A nanobody against a DUF5615 protein, one edit at a time

The target is a DUF5615 domain-containing protein from Alphaproteobacteria, and the binder is a nanobody, a single antibody domain that meets its target mostly through three loops, CDR1 to CDR3. Nothing here is measured: the structures, and the effect of every edit, are inferred from how a structure prediction model judges the interface.

Target sequence: MRFLADECCPKAVVDRLRADGHDVRYAAETDHRAADEDLLRVANAEDRFIVTEDFDFGDMLIRDRLPAVGAIILYLPKLDPQERAARLAVVLAEPGFDPRGALAIVESRRVRQRKLEWS
Starting nanobody: QVQLQESGGGSVQAGGSLTLSCAASGYGYFILDMGWFRQAPGKENEGVAAIDMFDGDTTYADSVKGRFTISRDNAKDTVYLRMNSLKPEDTAIYYCASKAVDKKTIKGYDYWGQGTQVTVSS

Predicted starting complex, target first:
């Protein structure tokens, strides 16, 4: 898959995604100080899923109805960064997991997913 | 912080209906779940119904399936419990509960309302 990870995304998550063969643009490397809306625009232009820990992306996609390829919010407050990376890798390997056109919230024991609707 | 305000409790004859509501208010939170627990005199808290405020998935206690319906209004951060075919054993204090994430600290919290009395007379 193709991802854009925001500055809040742990480096360990980005490193694991790359190790598993995913194409990751990491905002901490290329887009530092970019506003969230600018990151979303870049992600859409490059056909990338957002990966973040920031729930403000949830408001952008659900309340403001900004278009997205799809997005994943990691909500794993009890896990260290390596454990967060491992959890996401398990979720992405599930045959039924498809975040395209959706917002997914990844927790330790479940994934919540909601289809996005743009105005 | 999130505040939960229940309403709609009261007294009804067996076989009757009531609708409870719970409104969440506050700033800086993303609400994940809302639901209802109840406590009858001399009993422990029992989960009644819950709804995922994000994806709409619902769960129910076996004792209320087919009689109670939980629903949501995400625009108002409000959940409803429609209670039909009420029985005397449904008599309890009903508490609204919520799971939410503080968007600044990314920490999860559980919130509880003050409770509303439901009394079902035979």
């Amino acid at each position: 898959m193709r991802f854009l990870a925001d500055e809040c995304c742990p480096k360990a998550v980005v490193d694991r995604l790359r190790a598993d063969g995913h194409d990751v643009r990491y905002a901490a490397e290329t887009d530092h100080r970019a506003a969230d809306e600018d990151l979303l625009r870049v992600a859409n232009a490059e056909d990338r899923f957002i990966v973040t820990e920031d729930f403000d992306f949830g408001d952008m996609l659900i309340r403001d109805r900004l278009p997205a390829v799809g997005a994943i919010i990691l909500y794993l407050p009890k896990l260290d960064p390596q454990e967060r990376a491992a959890r996401l890798a398990v979720v992405l390997a599930e045959p039924g997991f498809d975040p395209r056109g959706a917002l997914a919230i990844v927790e330790s024991r479940r994934v919540r997913q909601r289809k996005l609707e743009w105005s | 912080q999130v505040q939960l305000q229940e309403s709609g409790g009261g007294s009804v004859q067996a076989g009757g209906s009531l609708t409870l509501s719970c409104a969440a208010s506050g700033y800086g939170y993303f609400i994940l779940d809302m639901g209802w627990f109840r406590q009858a005199p001399g009993k422990e808290n029992e989960g009644v119904a819950a709804i995922d405020m994000f994806d709409g998935d619902t769960t129910y206690a076996d004792s209320v399936k087919g009689r109670f319906t939980i629903s949501r209004d995400n625009a108002k951060d409000t959940v409803y419990l429609r209670m039909n075919s009420l029985k005397p054993e449904d008599t309890a204090i009903y508490y609204c509960a919520s799971k939410a994430v503080d968007k600044k600290t990314i920490k999860g919290y559980d919130y509880w309302g003050q409770g509303t009395q439901v009394t079902v007379s035979s």

Residues are numbered straight along each chain, not by an antibody scheme. In the starting model, the nanobody sits across a helix and neighboring strands of the target. Two features stand out. The target's strands offer a row of arginines, Arg110, Arg112 and Arg114, and the binder meets the first two with acids: Asp33 in CDR1 pairs with Arg112, Asp52 in CDR2 pairs with both, and Asp55 in CDR2 pairs with Arg110. Beside this charged strip lies a greasier surface. Phe30 and Leu32 in CDR1, Phe54 in CDR2, and Val101 and Ile106 in CDR3 pack there against target residues such as Phe55, Tyr75 and Ile105. Lys103 in CDR3 pairs with the target's Asp56 and Asp59.

Each round makes one edit to the template, which is the best design so far. An edit joins the template only if the prediction improves.

Round 1 tries K99Y, in CDR3. With this edit, predicted binding comes out stronger than for the template, so Tyr99 is carried forward. The old Lys99 has no steady contact with the target, while Tyr99 forms a hydrogen bond with the target's Tyr75. A likely reason is that an idle side chain gives way to one that can both hydrogen-bond and lie against an aromatic neighbor. Phe30 loses its packing on Ile105 along the way.

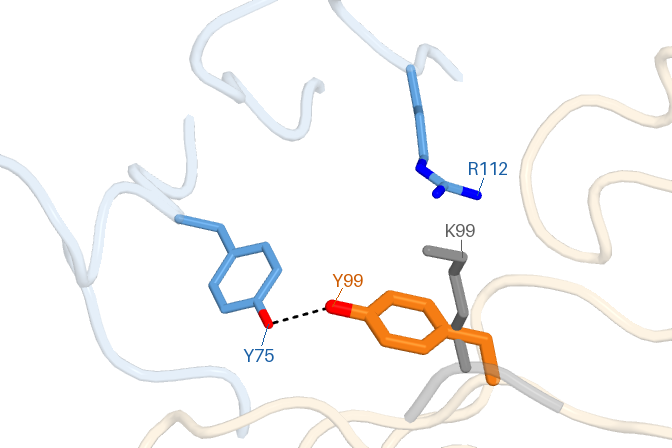
Close-up of K99Y, with the old side chain in gray, the new one in orange, and the target's Tyr75 and Arg112 in blue. These views use one predicted model apiece and draw its polar contacts as dashes; the text goes by what most predictions agree on, which may be fewer bonds.

Round 2 returns to the same position with Y99H. Per the model, binding moves downward relative to the template, and Tyr99 stays. Histidine is also aromatic and polar, but here it makes only slight contact with the target's Tyr75, and the hydrogen bond is gone. Its smaller ring may simply offer less to hold on with.

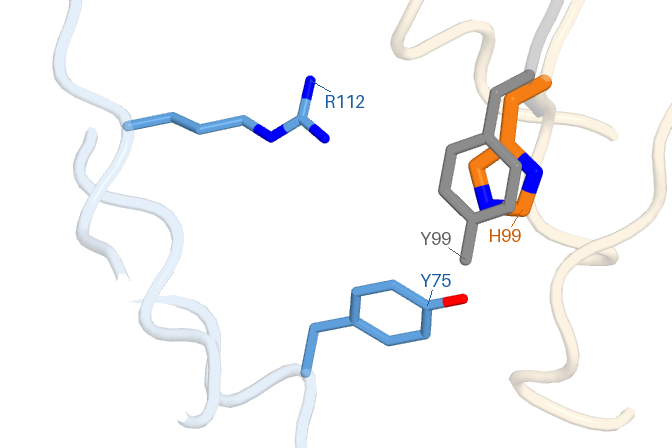
Close-up of Y99H beside the target's Tyr75 and Arg112.

Round 3 tries I106G, in CDR3. The variant, modelled in complex with the target, is seemingly no different as a binder, and the template keeps Ile106. Isoleucine packs on the target's Phe55 and Tyr75; glycine, with no side chain, only grazes Tyr75 and Pro77. Losing that much greasy contact would normally be expected to cost something, and the contacts do not show why it doesn't here.

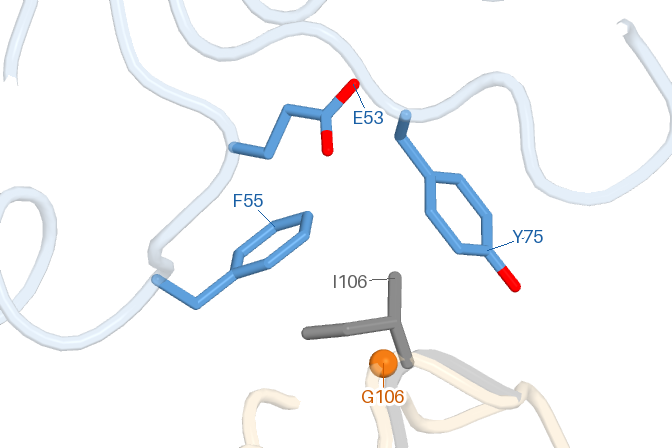
Close-up of I106G, with the target's Glu53, Phe55 and Tyr75.

Round 4 tries D33Y, in CDR1. With this edit, predicted binding comes out far weaker than for the template, and Asp33 stays. The aspartate forms a salt bridge with the target's Arg112. Tyrosine packs on that arginine and hydrogen-bonds to it and to Arg110, yet it carries no negative charge, which is probably what this arginine-rich spot misses most. The backbone hydrogen bond from Leu32 to Arg112 disappears too.

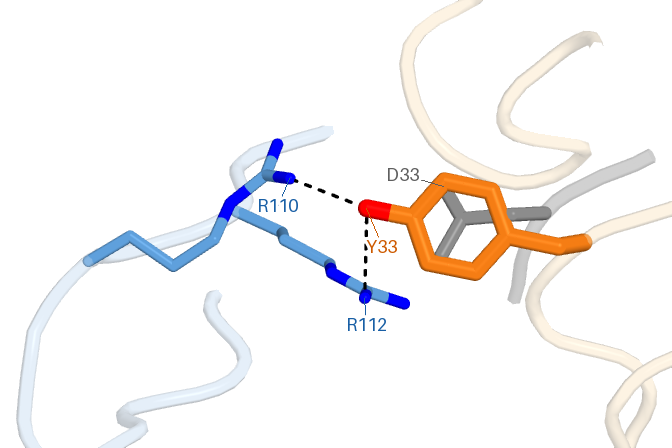
Close-up of D33Y beside the target's Arg110 and Arg112.

Round 5 tries D55N, in CDR2. Per the model, binding moves upward relative to the template, and Asn55 is carried forward. By this point Asp55 no longer holds the salt bridge seen in the starting model, and makes only light contact with the target's Arg110, Arg112 and Gln113. Asparagine, similar in size but uncharged, touches Arg112 and Gln113 just as lightly. The contacts do not account for the gain; they suggest only that this acid was doing little.

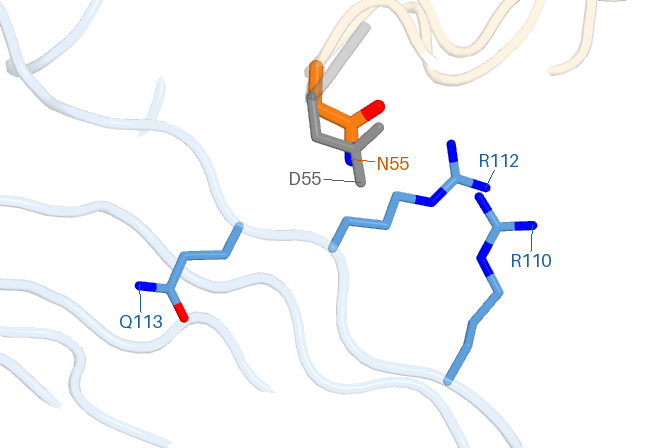
Close-up of D55N, with the target's Arg110, Arg112 and Gln113.

Round 6 tries V101F, in CDR3. The variant, modelled in complex with the target, is seemingly a much weaker binder, so Val101 stays. Valine packs on the target's Phe55 and Tyr75. The model cannot place the phenylalanine version with confidence, so its contacts can't be read. One plausible reason is size: the bulky ring may not fit where the small valine does.

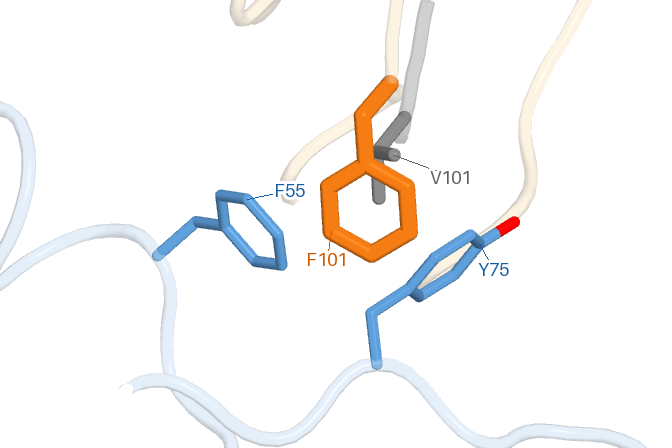
Close-up of V101F beside the target's Phe55 and Tyr75.

Round 7 repeats I106G, now on a template that carries Asn55. With this edit, predicted binding comes out weaker than for the template, and Ile106 stays. As before, packing on the target's Phe55 and Tyr75 shrinks to a light touch on Tyr75, and the lost greasy contact may be the cost. Lys103 also moves out of the way of the target's like-charged Arg63, which should help rather than hurt. Since the same edit made no difference in round 3, the case for isoleucine is modest.

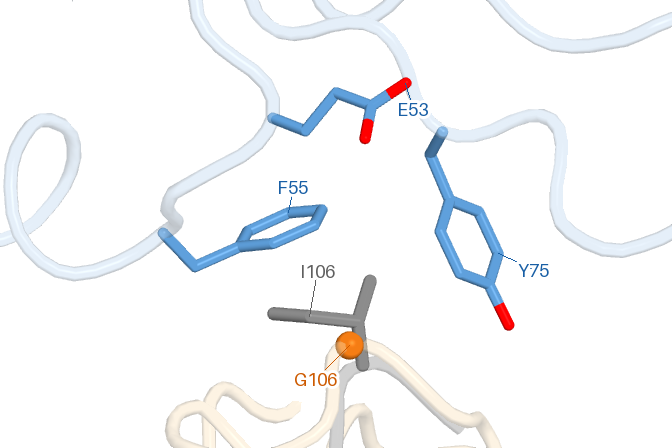
Close-up of I106G as tried in round 7, with the target's Glu53, Phe55 and Tyr75.

Round 8 tries L32Y, in CDR1. Per the model, binding moves sharply downward relative to the template, and Leu32 stays. Leucine packs on the target's Tyr75 and Arg112, while its backbone hydrogen-bonds to Arg112. Tyrosine keeps the packing, extends it to Phe55 and Ile105, and adds a hydrogen bond to Glu107, but the backbone bond is lost. On paper the contacts look richer, so they do not explain the size of the drop.

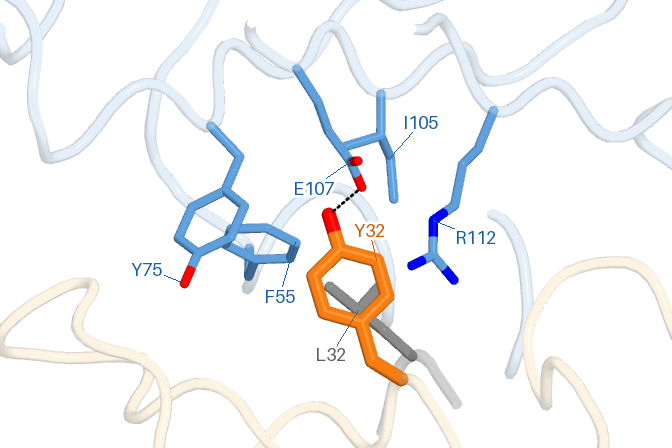
Close-up of L32Y, with the target's Phe55, Tyr75, Ile105, Glu107 and Arg112.

Round 9 tries F54N, in CDR2. The variant, modelled in complex with the target, is seemingly a far weaker binder, and Phe54 stays. Phenylalanine reaches widely, packing on the target's Ile62, Leu103, Ile105, Arg112, Gln113 and Arg114, with a backbone hydrogen bond to Arg114. The asparagine version has no reliable placement. A small polar side chain is probably a poor substitute in so greasy a setting.

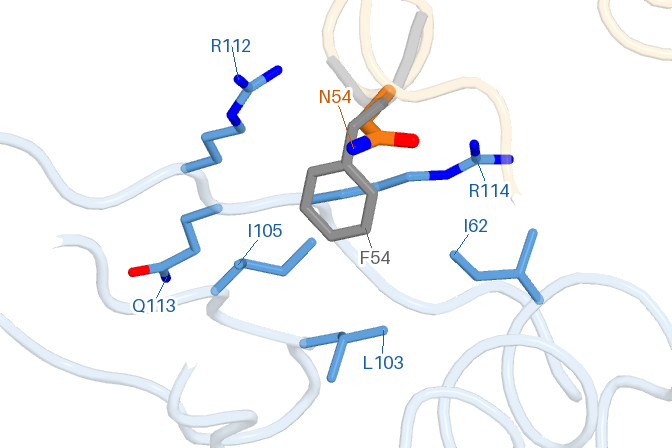
Close-up of F54N, laid onto the earlier design's pose, with the target's Ile62, Leu103, Ile105, Arg112, Gln113 and Arg114.

Round 10 tries Y99W, in CDR3. With this edit, predicted binding comes out weaker than for the template, and Tyr99 stays. Tyrosine both packs on the target's Tyr75 and hydrogen-bonds to it; tryptophan, though larger and aromatic, finds no steady contact. Its extra bulk may be hard to accommodate here.

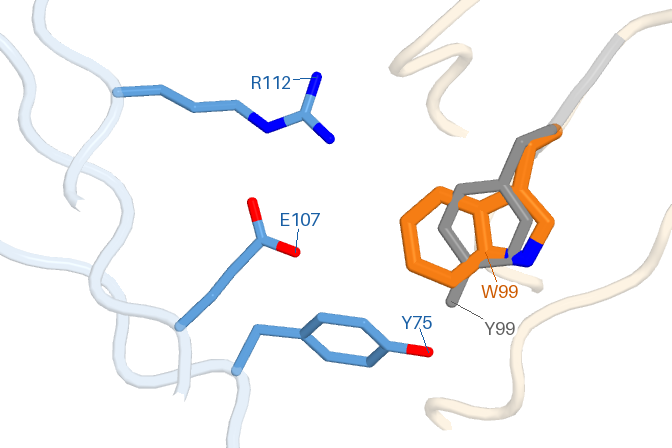
Close-up of Y99W, with the target's Tyr75, Glu107 and Arg112.

Round 11 tries D52H, in CDR2. Per the model, binding moves steeply downward relative to the template, and Asp52 stays. The aspartate forms salt bridges with the target's Arg110 and Arg112 and packs on Arg112. The histidine version cannot be placed with confidence. Histidine is never negatively charged, so it cannot replace the acid between two arginines.

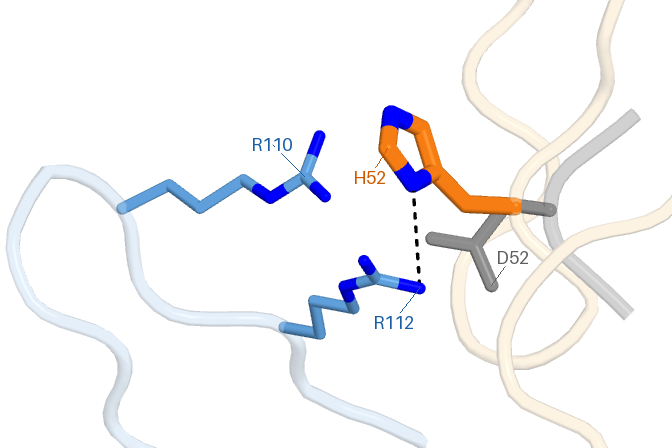
Close-up of D52H beside the target's Arg110 and Arg112.

Round 12 stays at that position with D52S. The variant, modelled in complex with the target, is seemingly a far weaker binder, and Asp52 stays again. Serine is small and neutral, and only brushes the target's Arg112. Both salt bridges are gone, which likely accounts for much of the loss.

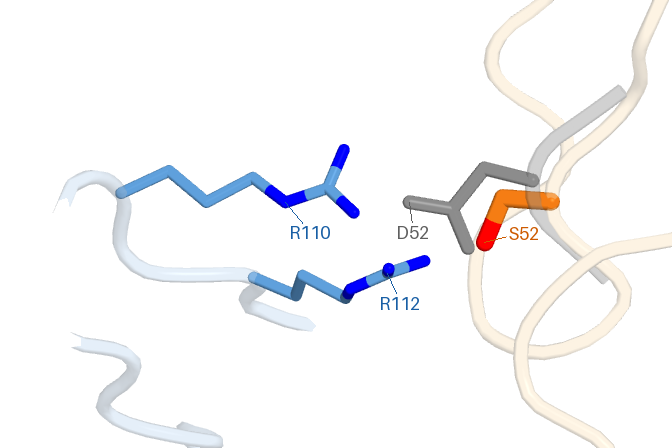
Close-up of D52S beside the target's Arg110 and Arg112.

Round 13 tries F54Y, in CDR2. With this edit, predicted binding comes out far weaker than for the template, and Phe54 stays. Tyrosine still packs on the target's Leu103, Ile105, Arg112 and Arg114, but loses Ile62, Gln113 and the backbone hydrogen bond to Arg114. The two side chains differ by a single hydroxyl, so its polarity is the likeliest culprit.

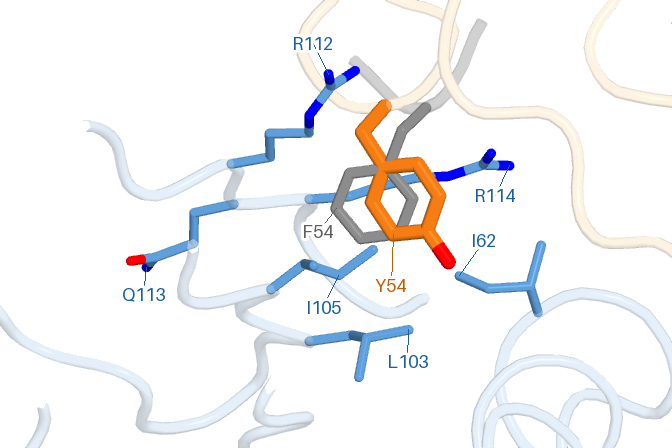
Close-up of F54Y, with the target's Ile62, Leu103, Ile105, Arg112, Gln113 and Arg114.

Round 14 tries F54I, again in CDR2. Per the model, binding moves upward relative to the template, and Ile54 is carried forward. Isoleucine packs on fewer target residues than phenylalanine did, namely Ile105, Arg112 and Gln113, and it too lacks the backbone bond to Arg114. Elsewhere, the backbone of Asn74 now bonds to Arg114, Asp77 forms a salt bridge with the target's Arg63, and Lys103 no longer crowds that arginine. A compact, fully greasy side chain may let the nanobody settle into this arrangement.

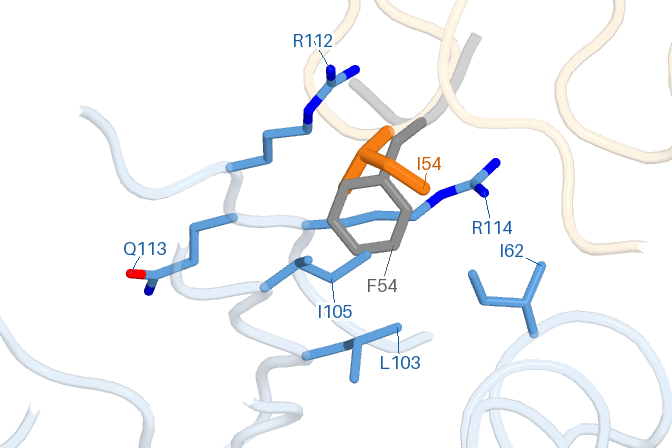
Close-up of F54I, with the target's Ile62, Leu103, Ile105, Arg112, Gln113 and Arg114.

Round 15 tries D33W, in CDR1. The variant, modelled in complex with the target, is seemingly a far weaker binder, and Asp33 stays. Tryptophan finds no steady contact, and the salt bridge with the target's Arg112 is gone. Phe30 gains packing on Ile105, but that does not make up for it. As with tyrosine here, the missing negative charge is the likely reason.

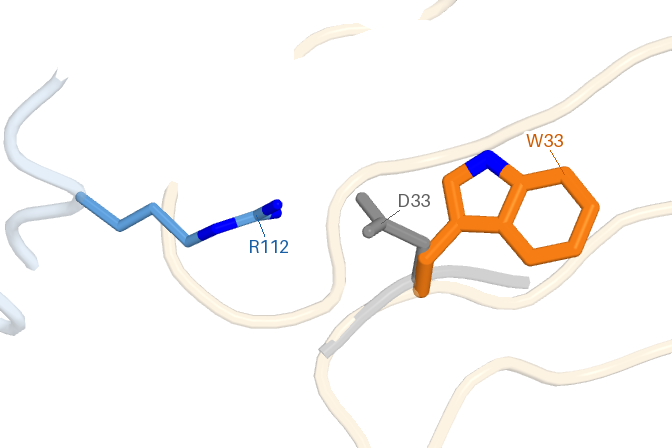
Close-up of D33W beside the target's Arg112.

The best design is therefore the one from round 14, carrying K99Y + D55N + F54I. It is predicted to bind far more strongly than the starting nanobody, and the model is confident in its interface.

Final nanobody: QVQLQESGGGSVQAGGSLTLSCAASGYGYFILDMGWFRQAPGKENEGVAAIDMINGDTTYADSVKGRFTISRDNAKDTVYLRMNSLKPEDTAIYYCASYAVDKKTIKGYDYWGQGTQVTVSS

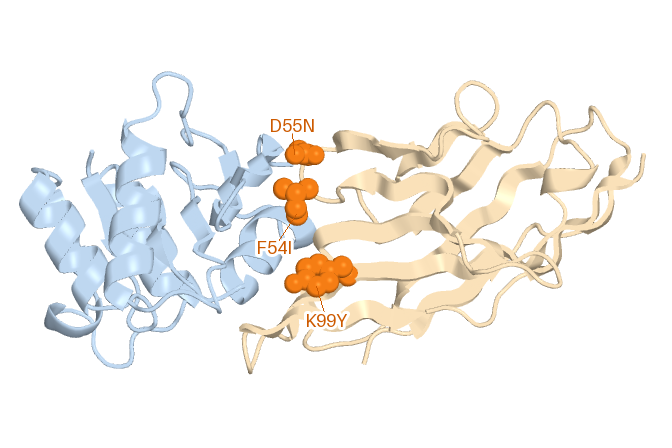
The whole final complex, with the target in pale blue, the binder in pale orange, and the side chains that differ from the start as orange spheres.

What does this target want from a binder? Above all, the predictions favor acids facing its arginines. Asp33 and Asp52 meet Arg110 and Arg112, and every replacement tried at either position, whether aromatic, small or histidine, is predicted to be far worse. That doesn't make every acid nearby useful: at position 55, where contact is light, neutral asparagine is preferred.

Position 54 favors a purely greasy side chain. Isoleucine is predicted to beat phenylalanine, while tyrosine and asparagine both fall far behind, so polar groups are best avoided there. Position 99 favors tyrosine, which packs on and hydrogen-bonds to the target's Tyr75; lysine, histidine and tryptophan all do less well. Position 101 favors small valine over bulky phenylalanine, and position 32 favors leucine over tyrosine, though each rests on a single comparison. Isoleucine at 106 is a reasonable default with mixed support.

Some contacts remain untested. Lys103, paired with the target's Asp56 and Asp59, looks worth keeping, while Arg72 sits near the like-charged Arg114 and may be worth changing. The wider caution is that a longer list of contacts does not guarantee a better prediction: L32Y gains several and falls sharply, while F54I gives some up and improves.